Scientist: The target is a PTS EIIB type-4 domain-containing protein from bacteria, part of the machinery that couples sugar uptake to phosphorylation.
Target sequence: MVAQPAGDLNGLVVRVDDRLFHGQILYGWANGWAEAIWLVHDIVAANSTERALYEEQMEGVKGGILTIDEALARYHSSGCSVGRCLLIVASCVDLKRLIDGGARPYEIHLANLGEGEGKISIADSVNLSKDDCNIIENLQADGLSICLRKLPQSETKPVVIPSE
The binder is a 67-residue miniprotein, and this is the first working design.
Starting binder sequence: LKEEIAETFVTLYDILIGIIRAIFLLKHAGPNYEGIKAVVKALEEEKPKLEEIIRKLHGVEDEVARQ

Backbone model:
């Protein structure tokens, strides 16, 4: 398997993906660009059965499952955040928790957020609640690079939050 | 063509992950595991066949990229 670099991506990428681990991750990220992949999710990390289920799916993939606090501790200790490292969170709330905790990713990707009542579609398979929109707008205002990208080779597209 | 290849691989890996999940959940089904051992064995036999197809397709993908 030949590595598939994500163009000019260098360092930490945080991906918002409510599916956590699936074919886009294994095909596009685990088999190429990512030197390590961390699923960052407090509930999964604390539940031994859920953790084991994801560990089984991730067999052969460098990384694992972390709580938000564990991910921040690794980031601040300069562990895997130096290279091409992918952190996956399932929500914009958890994205905000990472940023509030001092994480400064090179790029943030909105990749998969499912449909739901009161959510608006900003792209294929990316649906945001009003609270999500507020989070993303605030992070953009703070200068963070947030884009739409599913695979490392995909063209990035800007995230535009409708004003109404 | 490249986008169609990528979508195909994503689908194949989704299926592989689904098989892995099914095997895990069936093995952990508790006291009735004996009644489902044949299903687990069947899934375990199919998993490496899918893995081989995926491996062969990566070889084709690599060859196309070199052209």
């Amino acid at each position: 398997m030949v590595a598939q670099p994500a163009g000019d991506l260098n360092g930490l990428v945080v991906r918002v993906d409510d599916r956590l681990f699936h074919g886009q991750i294994l095909y596009g990220w685990a088999n190429g660009w990512a030197e390590a992949i961390w699923l960052v999710h407090d509930i999964v990390a604390a539940n031994s059965t859920e953790r084991a289920l994801y560990e089984e799916q991730m067999e052969g993939v460098k990384g694992g499952i972390l709580t938000i606090d564990e991910a921040l501790a690794r980031y601040h200790s300069s562990g895997c955040s130096v290279g091409r490292c992918l952190l996956i969170v399932a929500s914009c709330v958890d994205l905000k928790r990472l940023i509030d905790g001092g994480a400064r990713p090179y790029e943030i990707h909105l990749a998969n957020l499912g449909e739901g009542e009161g959510k608006i579609s900003i792209a294929d398979s990316v649906n945001l609640s009003k609270d999500d929109c507020n989070i993303i707008e605030n992070l953009q205002a703070d200068g963070l690079s947030i884009c739409l990208r599913k695979l490392p080779q995909s063209e990035t597209k800007p995230v535009v939050i409708p004003s109404e | 063509l490249k986008e169609e290849i990528a979508e195909t691989f994503v689908t194949l890996y989704d299926i592989l992950i689904g098989i892995i999940r099914a095997i895990f959940l069936l093995k952990h089904a508790g006291p009735n595991y004996e009644g489902i051992k044949a299903v687990v064995k069947a899934l375990e036999e199919e998993k490496p066949k899918l893995e081989e197809i995926i491996r062969k397709l990566h070889g084709v993908e690599d060859e196309v990229a070199r052209q």
What does the site look like?

Colleague: Two target helices supply most of it. One carries G23, Q24, L26, Y27 and N31, the other T49, A52, L53, E56 and Q57. Loop residues R19, F21, H22 and L151 complete it. So there are greasy patches around Y27 and L53, with charged and polar groups at the edges. The binder's helix 1 lies across this surface, and helix 2 sits mostly behind it. The structures are models and the effects on binding are computed from them; no experiment has tested either.

Scientist: Comment on whether V to F at position 10, I to V at 20, F to K at 24 and D to N at 62 together favour or disfavour binding to the target.

Colleague: They strongly disfavour it, by prediction. In the working design, V10 touches the target's G23, Q24 and Y27, I20 touches E56 and Q57, and F24 covers A52, L53 and E56. All three are on helix 1, while D62 on helix 2 has no steady contact. The variant has no reliably modelled placement, so its new contacts can't be read. One possible reason is that K24 puts a charge where a greasy ring met A52 and L53. The working design stays as it was.

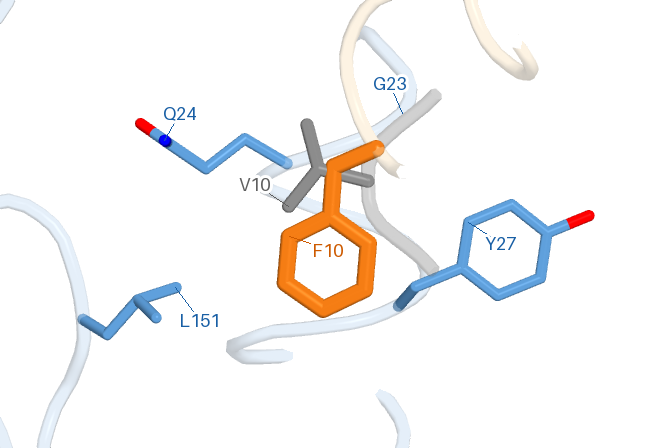
V to F at position 10, with the old side chain in gray, the new one in orange and target residues G23, Q24, Y27 and L151 in blue. In every panel, a dashed line is a polar contact in that particular model; the description keeps to bonds found in a majority of the models.

Scientist: I'm wondering whether V to S at position 10 with E to F at 61 makes this a weaker binder of the target.

Colleague: Yes, a much weaker one is predicted. V10 offers the target's G23, Q24 and Y27 a small greasy side chain. E61, on helix 2, has no steady contact to lose. Again the model settles on no trustworthy pose. Serine is polar and would probably cover Y27 less well, but F61 could also be to blame. Neither mutation is kept.

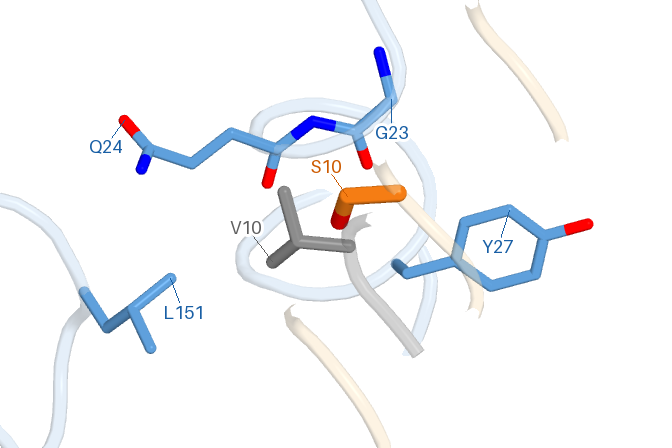
V to S at position 10, with target residues G23, Q24, Y27 and L151.

Scientist: Is predicted binding better after Y to M at position 13 and E to A at 61, or not?

Colleague: Not; it's worse. Y13, midway along helix 1, rests on the target's L26 and Y27. M13 keeps both and adds G23, while F24 loses its contact with E56. Position 61 touches nothing steadily before or after. The contact changes are small, so they explain little. Losing tyrosine's aromatic ring beside Y27 may matter. The working design is unchanged.

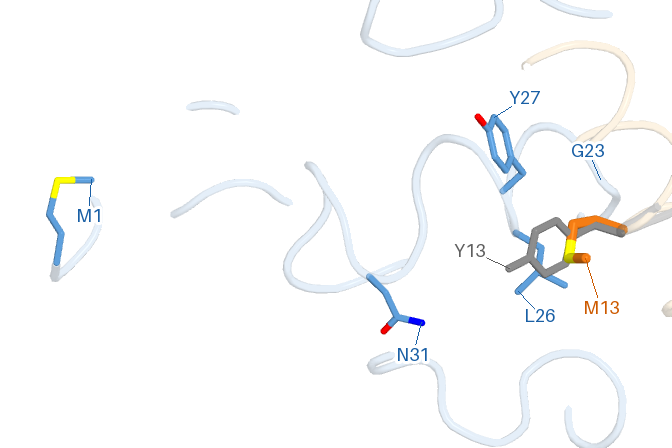
Y to M at position 13, with target residues including G23, L26, Y27 and N31.

Scientist: What consequence do D to E at position 14 and E to S at 61 have for binding to the target?

Colleague: Binding is expected to become weaker. D14, on helix 1, forms a salt bridge with the target's R19, and its side chain hydrogen-bonds to the backbone of G23. E14 keeps both and gains a hydrogen bond to H22, so the contacts don't account for the loss. Perhaps the longer side chain fits less comfortably. S61, like E61, has no steady contact. Both mutations are dropped.

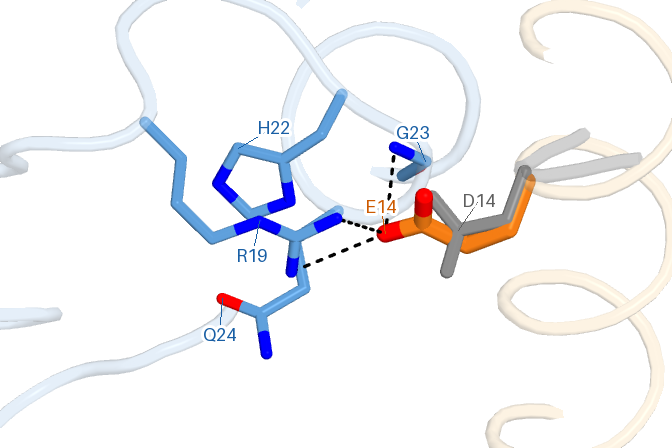
D to E at position 14, with target residues R19, H22, G23 and Q24.

Scientist: Does the set Y to F at position 13, D to S at 14, F to N at 24 and E to D at 61 reduce how well the binder holds onto the target?

Colleague: Yes, the predicted hold is greatly reduced. Three helix 1 contact points change at once: Y13 on L26 and Y27, D14 on R19 and G23, and F24 on A52, L53 and E56. The variant's pose is too uncertain to show what replaces them. Serine has no charge to pair with R19, which is a likely contributor, though the four mutations can't be separated. The working design stands.

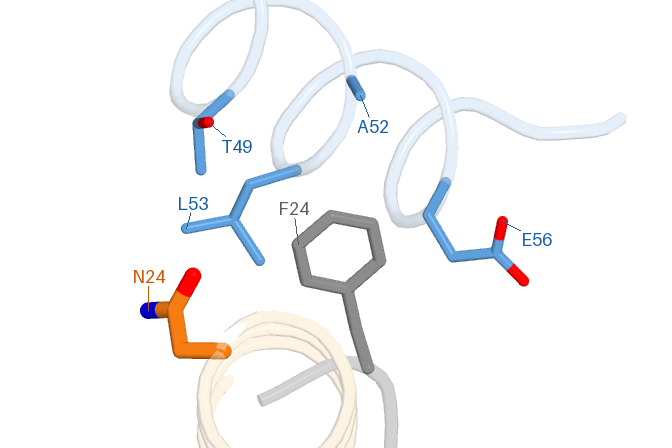
F to N at position 24, with the variant laid onto the earlier design's pose and target residues T49, A52, L53 and E56.

Scientist: Rate V to E at position 10 plus Y to P at 13 as a modification to the binder's binding.

Colleague: Very harmful, most likely. V10 and Y13 both sit against the target's Y27, V10 also reaching G23 and Q24, and Y13 reaching L26. No dependable placement emerges for the variant. Proline tends to disrupt a helix, and position 13 is in the middle of the one that does the binding. E10 may add to the damage. Neither goes forward.

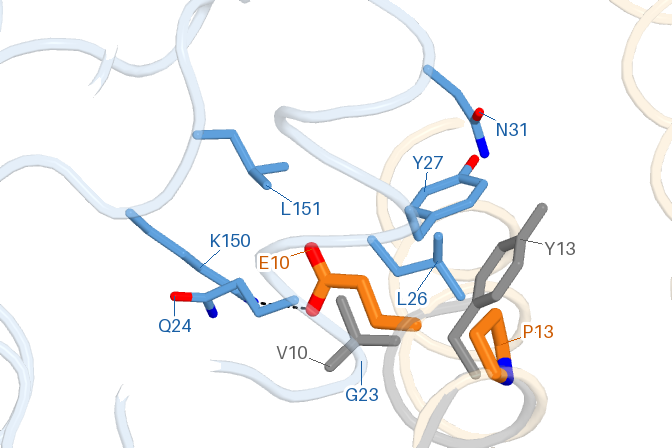
V to E at position 10 and Y to P at position 13, with target residues including G23, Q24, L26 and Y27.

Scientist: Comment on whether F to A at position 9 and Y to H at 13 favour or disfavour binding.

Colleague: They disfavour it, according to the prediction. Both positions are on helix 1. F9 lies on the target's Y27, and A9 still touches it. H13 keeps L26 and Y27 and picks up G23. The list of contacts therefore hides the loss. Alanine is much smaller than phenylalanine, so it probably covers less of Y27. The working design is retained.

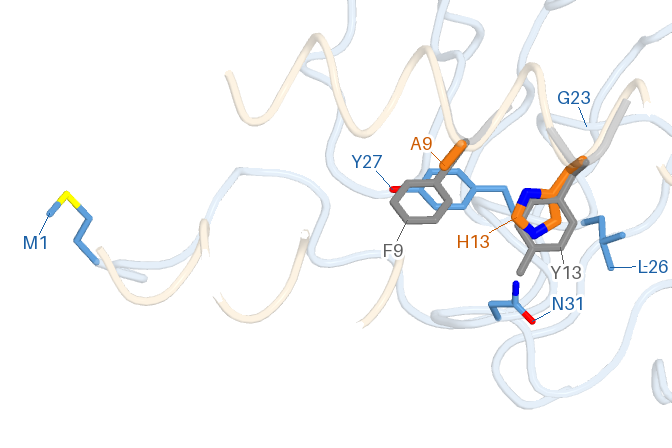
F to A at position 9 and Y to H at position 13, with target residues including G23, L26, Y27 and N31.

Scientist: And H to R at position 28 with K to Q at 37: does that make a weaker binder?

Colleague: Not weaker; stronger, in the model's estimate. Position 28 is near the end of helix 1 and position 37 is on helix 2. Neither has a steady target contact before or after the change, so the contacts offer no explanation, and the two mutations can't be told apart. Both are carried forward: the working design now has R28 and Q37.

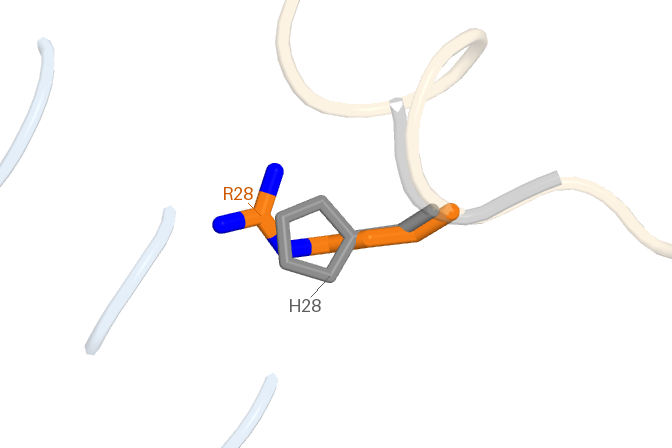
H to R at position 28, where no target residue is close enough to be drawn.

Scientist: Starting from that, is predicted binding better after F to P at position 9, V to I at 10, Y to R at 13 and E to V at 61, or not?

Colleague: Not. It's far worse. F9, V10 and Y13 all meet the target's Y27, and in this working design E61 hydrogen-bonds to Y27 as well. Valine couldn't make that bond through its side chain. The variant's pose is unreliable, so the actual losses can't be listed. Proline inside helix 1 is a plausible main problem, but it isn't isolated. R28 and Q37 stay, and these four go.

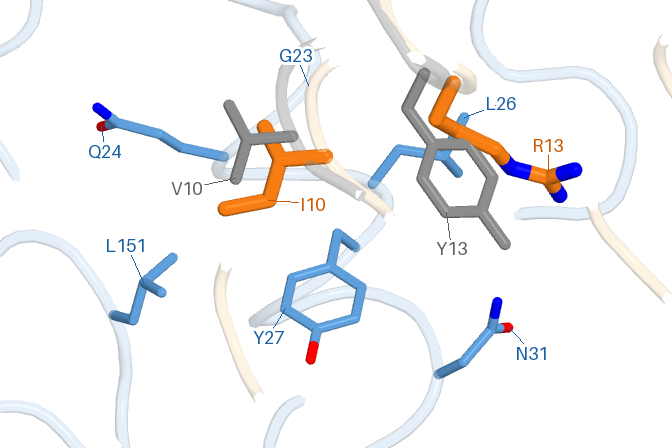
V to I at position 10 and Y to R at position 13, with the variant laid onto the earlier design's pose and target residues including G23, Q24, L26 and Y27.

Scientist: What consequence do D to Y at position 14 and I to H at 20 have?

Colleague: Binding is predicted to become much weaker. D14 holds the target's R19 by a salt bridge and the backbone of G23 by a hydrogen bond. Further along helix 1, I20 rests on E56 and Q57. The model finds no convincing pose for the variant. Tyrosine is bulky and has no negative charge for R19, which probably hurts. H20 may contribute too. The working design is unchanged.

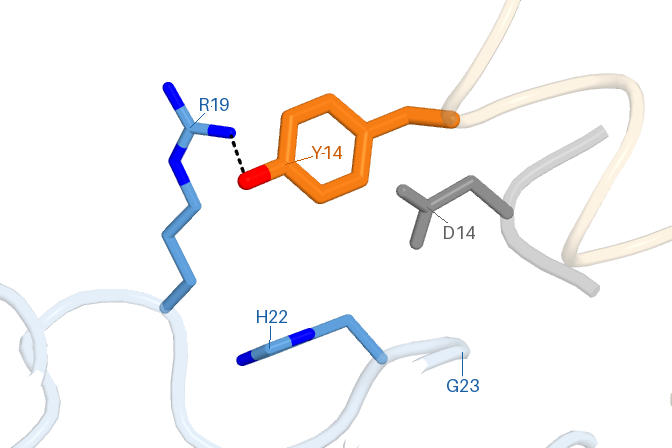
D to Y at position 14, with target residues R19, H22 and G23.

Scientist: Does combining A to E at position 6, V to I at 10, I to K at 20 and L to R at 25 reduce the hold on the target?

Colleague: No, the hold is predicted to be about the same. All four positions are on helix 1. E6 still touches the target's Y27, as A6 does. I10 keeps G23 and Q24 but loses Y27, K20 has only a faint touch on E56 and Q57, and R25 gains a faint one on L53. F24 loses E56. Elsewhere, E7 forms a salt bridge with K150, and R28 hydrogen-bonds to T49 and lies against it. The new polar contacts may offset the weakened greasy ones. With no gain overall, the working design stays.

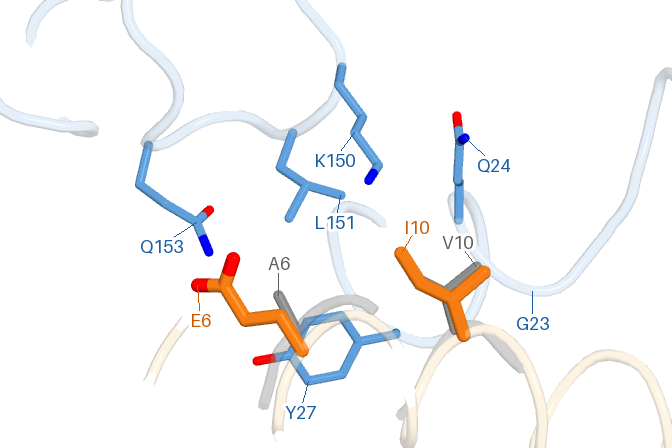
A to E at position 6 and V to I at position 10, with target residues including G23, Q24, Y27 and K150.

Scientist: Rate F to L at position 9, Y to N at 33, I to V at 53 and G to E at 59.

Colleague: Beneficial, most likely. L9 keeps the greasy contact F9 makes with the target's Y27. N33 in the loop, and V53 and E59 on helix 2, touch nothing steadily, and neither did the residues they replace. E61 now lies against Y27 as well. Glycine is flexible, so replacing it at 59 may steady helix 2, but nothing here isolates that effect. All four mutations join R28 and Q37 in the working design.

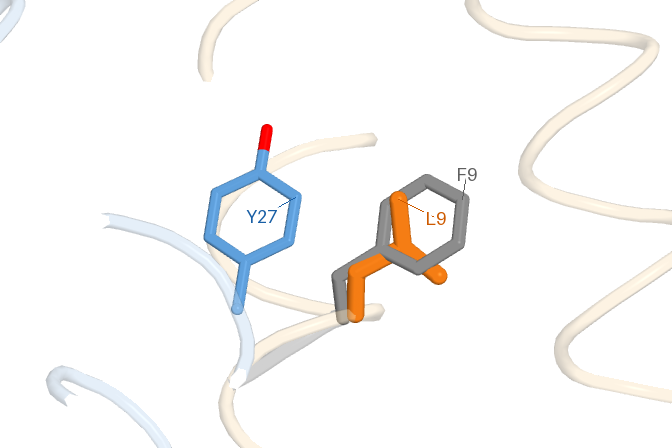
F to L at position 9, with target residue Y27.

Scientist: Comment on Y to A at position 13, I to L at 20, R to K at 21 and F to L at 24: do they favour or disfavour binding?

Colleague: They disfavour it strongly, by prediction. In the current working design, Y13 touches the target's G23, L26 and Y27 and hydrogen-bonds to N31. A13 loses Y27 and that bond, as expected for so small a side chain. L20 keeps Q57 but not E56, K21 keeps Q57 but not L53, and L24 keeps L53 and E56 but not A52. V10 gains L151 and L25 gains L53, apparently too little to compensate. None of the four is kept.

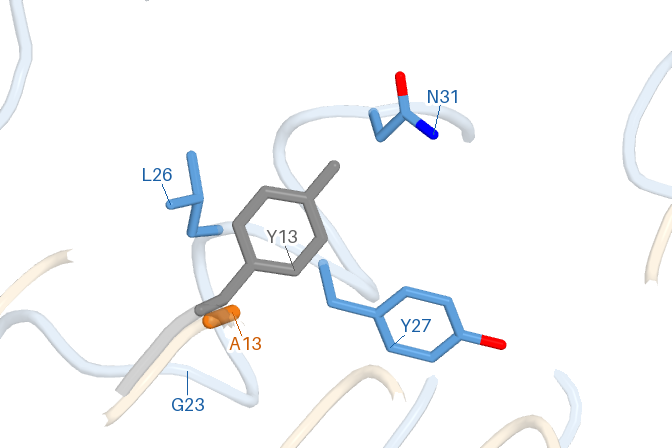
Y to A at position 13, with target residues G23, L26, Y27 and N31.

Scientist: Do A to W at position 6, L to R at 9, Y to N at 13 and I to Y at 17 make a weaker binder?

Colleague: Yes, a far weaker one is predicted. A6, L9 and Y13 all meet the target's Y27, while I17, at the centre of helix 1, sits among F21, H22, L26 and Q57. The variant gives no pose worth reading. W6 and Y17 are much larger than the residues they replace and may not fit against the surface, though R9 and N13 are equally open to suspicion. The working design holds.

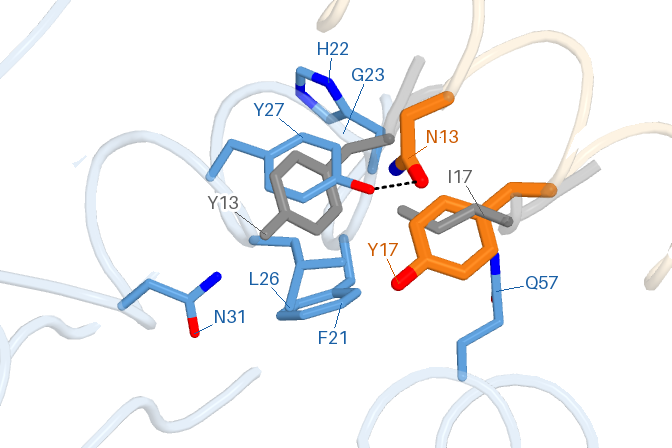
Y to N at position 13 and I to Y at position 17, with target residues including F21, H22, L26 and Y27.

Scientist: Is predicted binding better after A to F at position 6 and F to L at 24, or not?

Colleague: Not. It's much worse. F6 keeps the target's Y27 and adds L151, but L24 loses A52 while keeping L53 and E56. Other contacts go too: V10 with G23, R21 with Q57, and the packing of E61 against Y27. The larger ring at position 6 may push helix 1 out of its best position, though L24 could share the blame. Both are rejected.

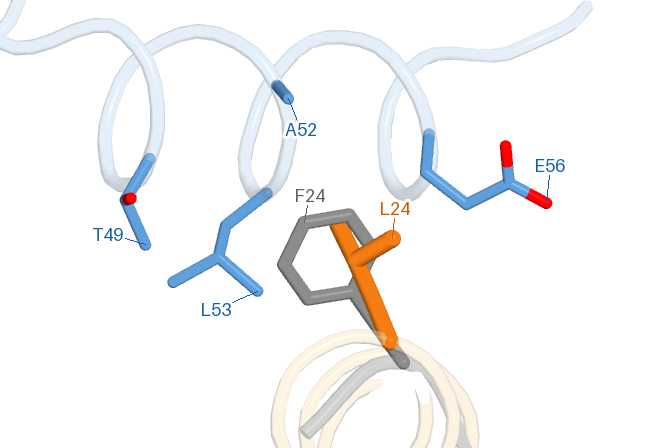
F to L at position 24, with target residues T49, A52, L53 and E56.

Scientist: What consequence do L to F at position 9, V to M at 10, R to Q at 21 and F to Y at 24 have?

Colleague: Binding is expected to become far weaker. F9 still meets the target's Y27, and Y24 keeps A52, L53 and E56. M10 trades G23 for L151, and Q21 keeps L53 but loses Q57. These changes look modest beside so large a drop. Methionine's longer chain may suit the spot by G23 less well than valine. The working design is not altered.

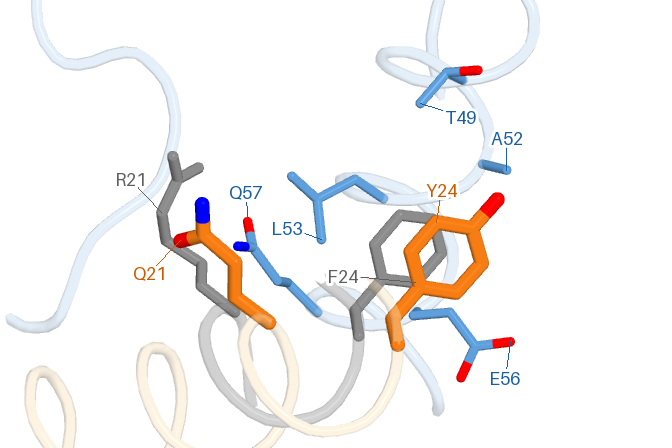
R to Q at position 21 and F to Y at position 24, with target residues including A52, L53, E56 and Q57.

Scientist: Which design stands as the overall best, then?

Colleague: The one with L9, R28, N33, Q37, V53 and E59, predicted to bind far better than the starting design.
Final binder sequence: LKEEIAETLVTLYDILIGIIRAIFLLKRAGPNNEGIQAVVKALEEEKPKLEEVIRKLHEVEDEVARQ
Its R28 is modelled hydrogen-bonding to the target's T49, and from helix 2, H58 and E61 both reach Y27.

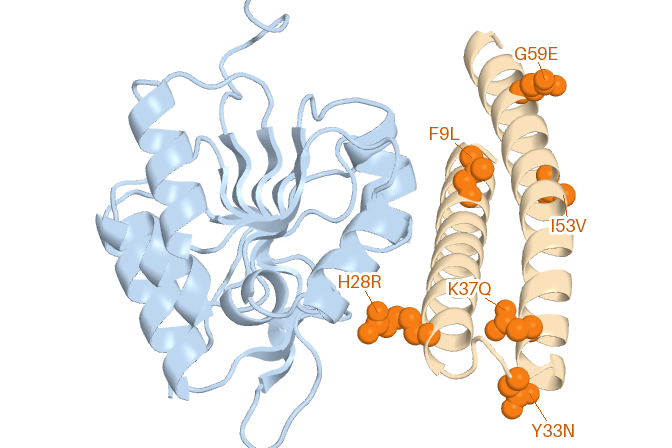
The whole final complex, with the target in pale blue, the binder in pale orange and the side chains that differ from the start as orange spheres.

Scientist: What does this target want from a binder?

Colleague: The predictions favor a helix with a greasy face and a few well-placed polar groups. Around the target's Y27, they favor a small residue at position 6, leucine at 9 and valine at 10. Isoleucine at 10 and glutamate at 6 appear only in the variant that breaks even, so they may be tolerated. Tyrosine suits 13, and every replacement there sits in a losing variant, always alongside other mutations.

At 14, aspartate answers R19, and even glutamate comes with a loss. Isoleucine fits 17, though that position is tested only once. Isoleucine also serves at 20, with lysine perhaps tolerated. Arginine at 21 and phenylalanine at 24 cover the L53 side, and their replacements appear only in losing variants. R28 arrives with a gain, and E61 is best left alone, though neither effect is isolated.

What to avoid, on these predictions, is proline within helix 1, large rings at position 6, polar or charged side chains in place of F24, and loss of the negative charge facing R19.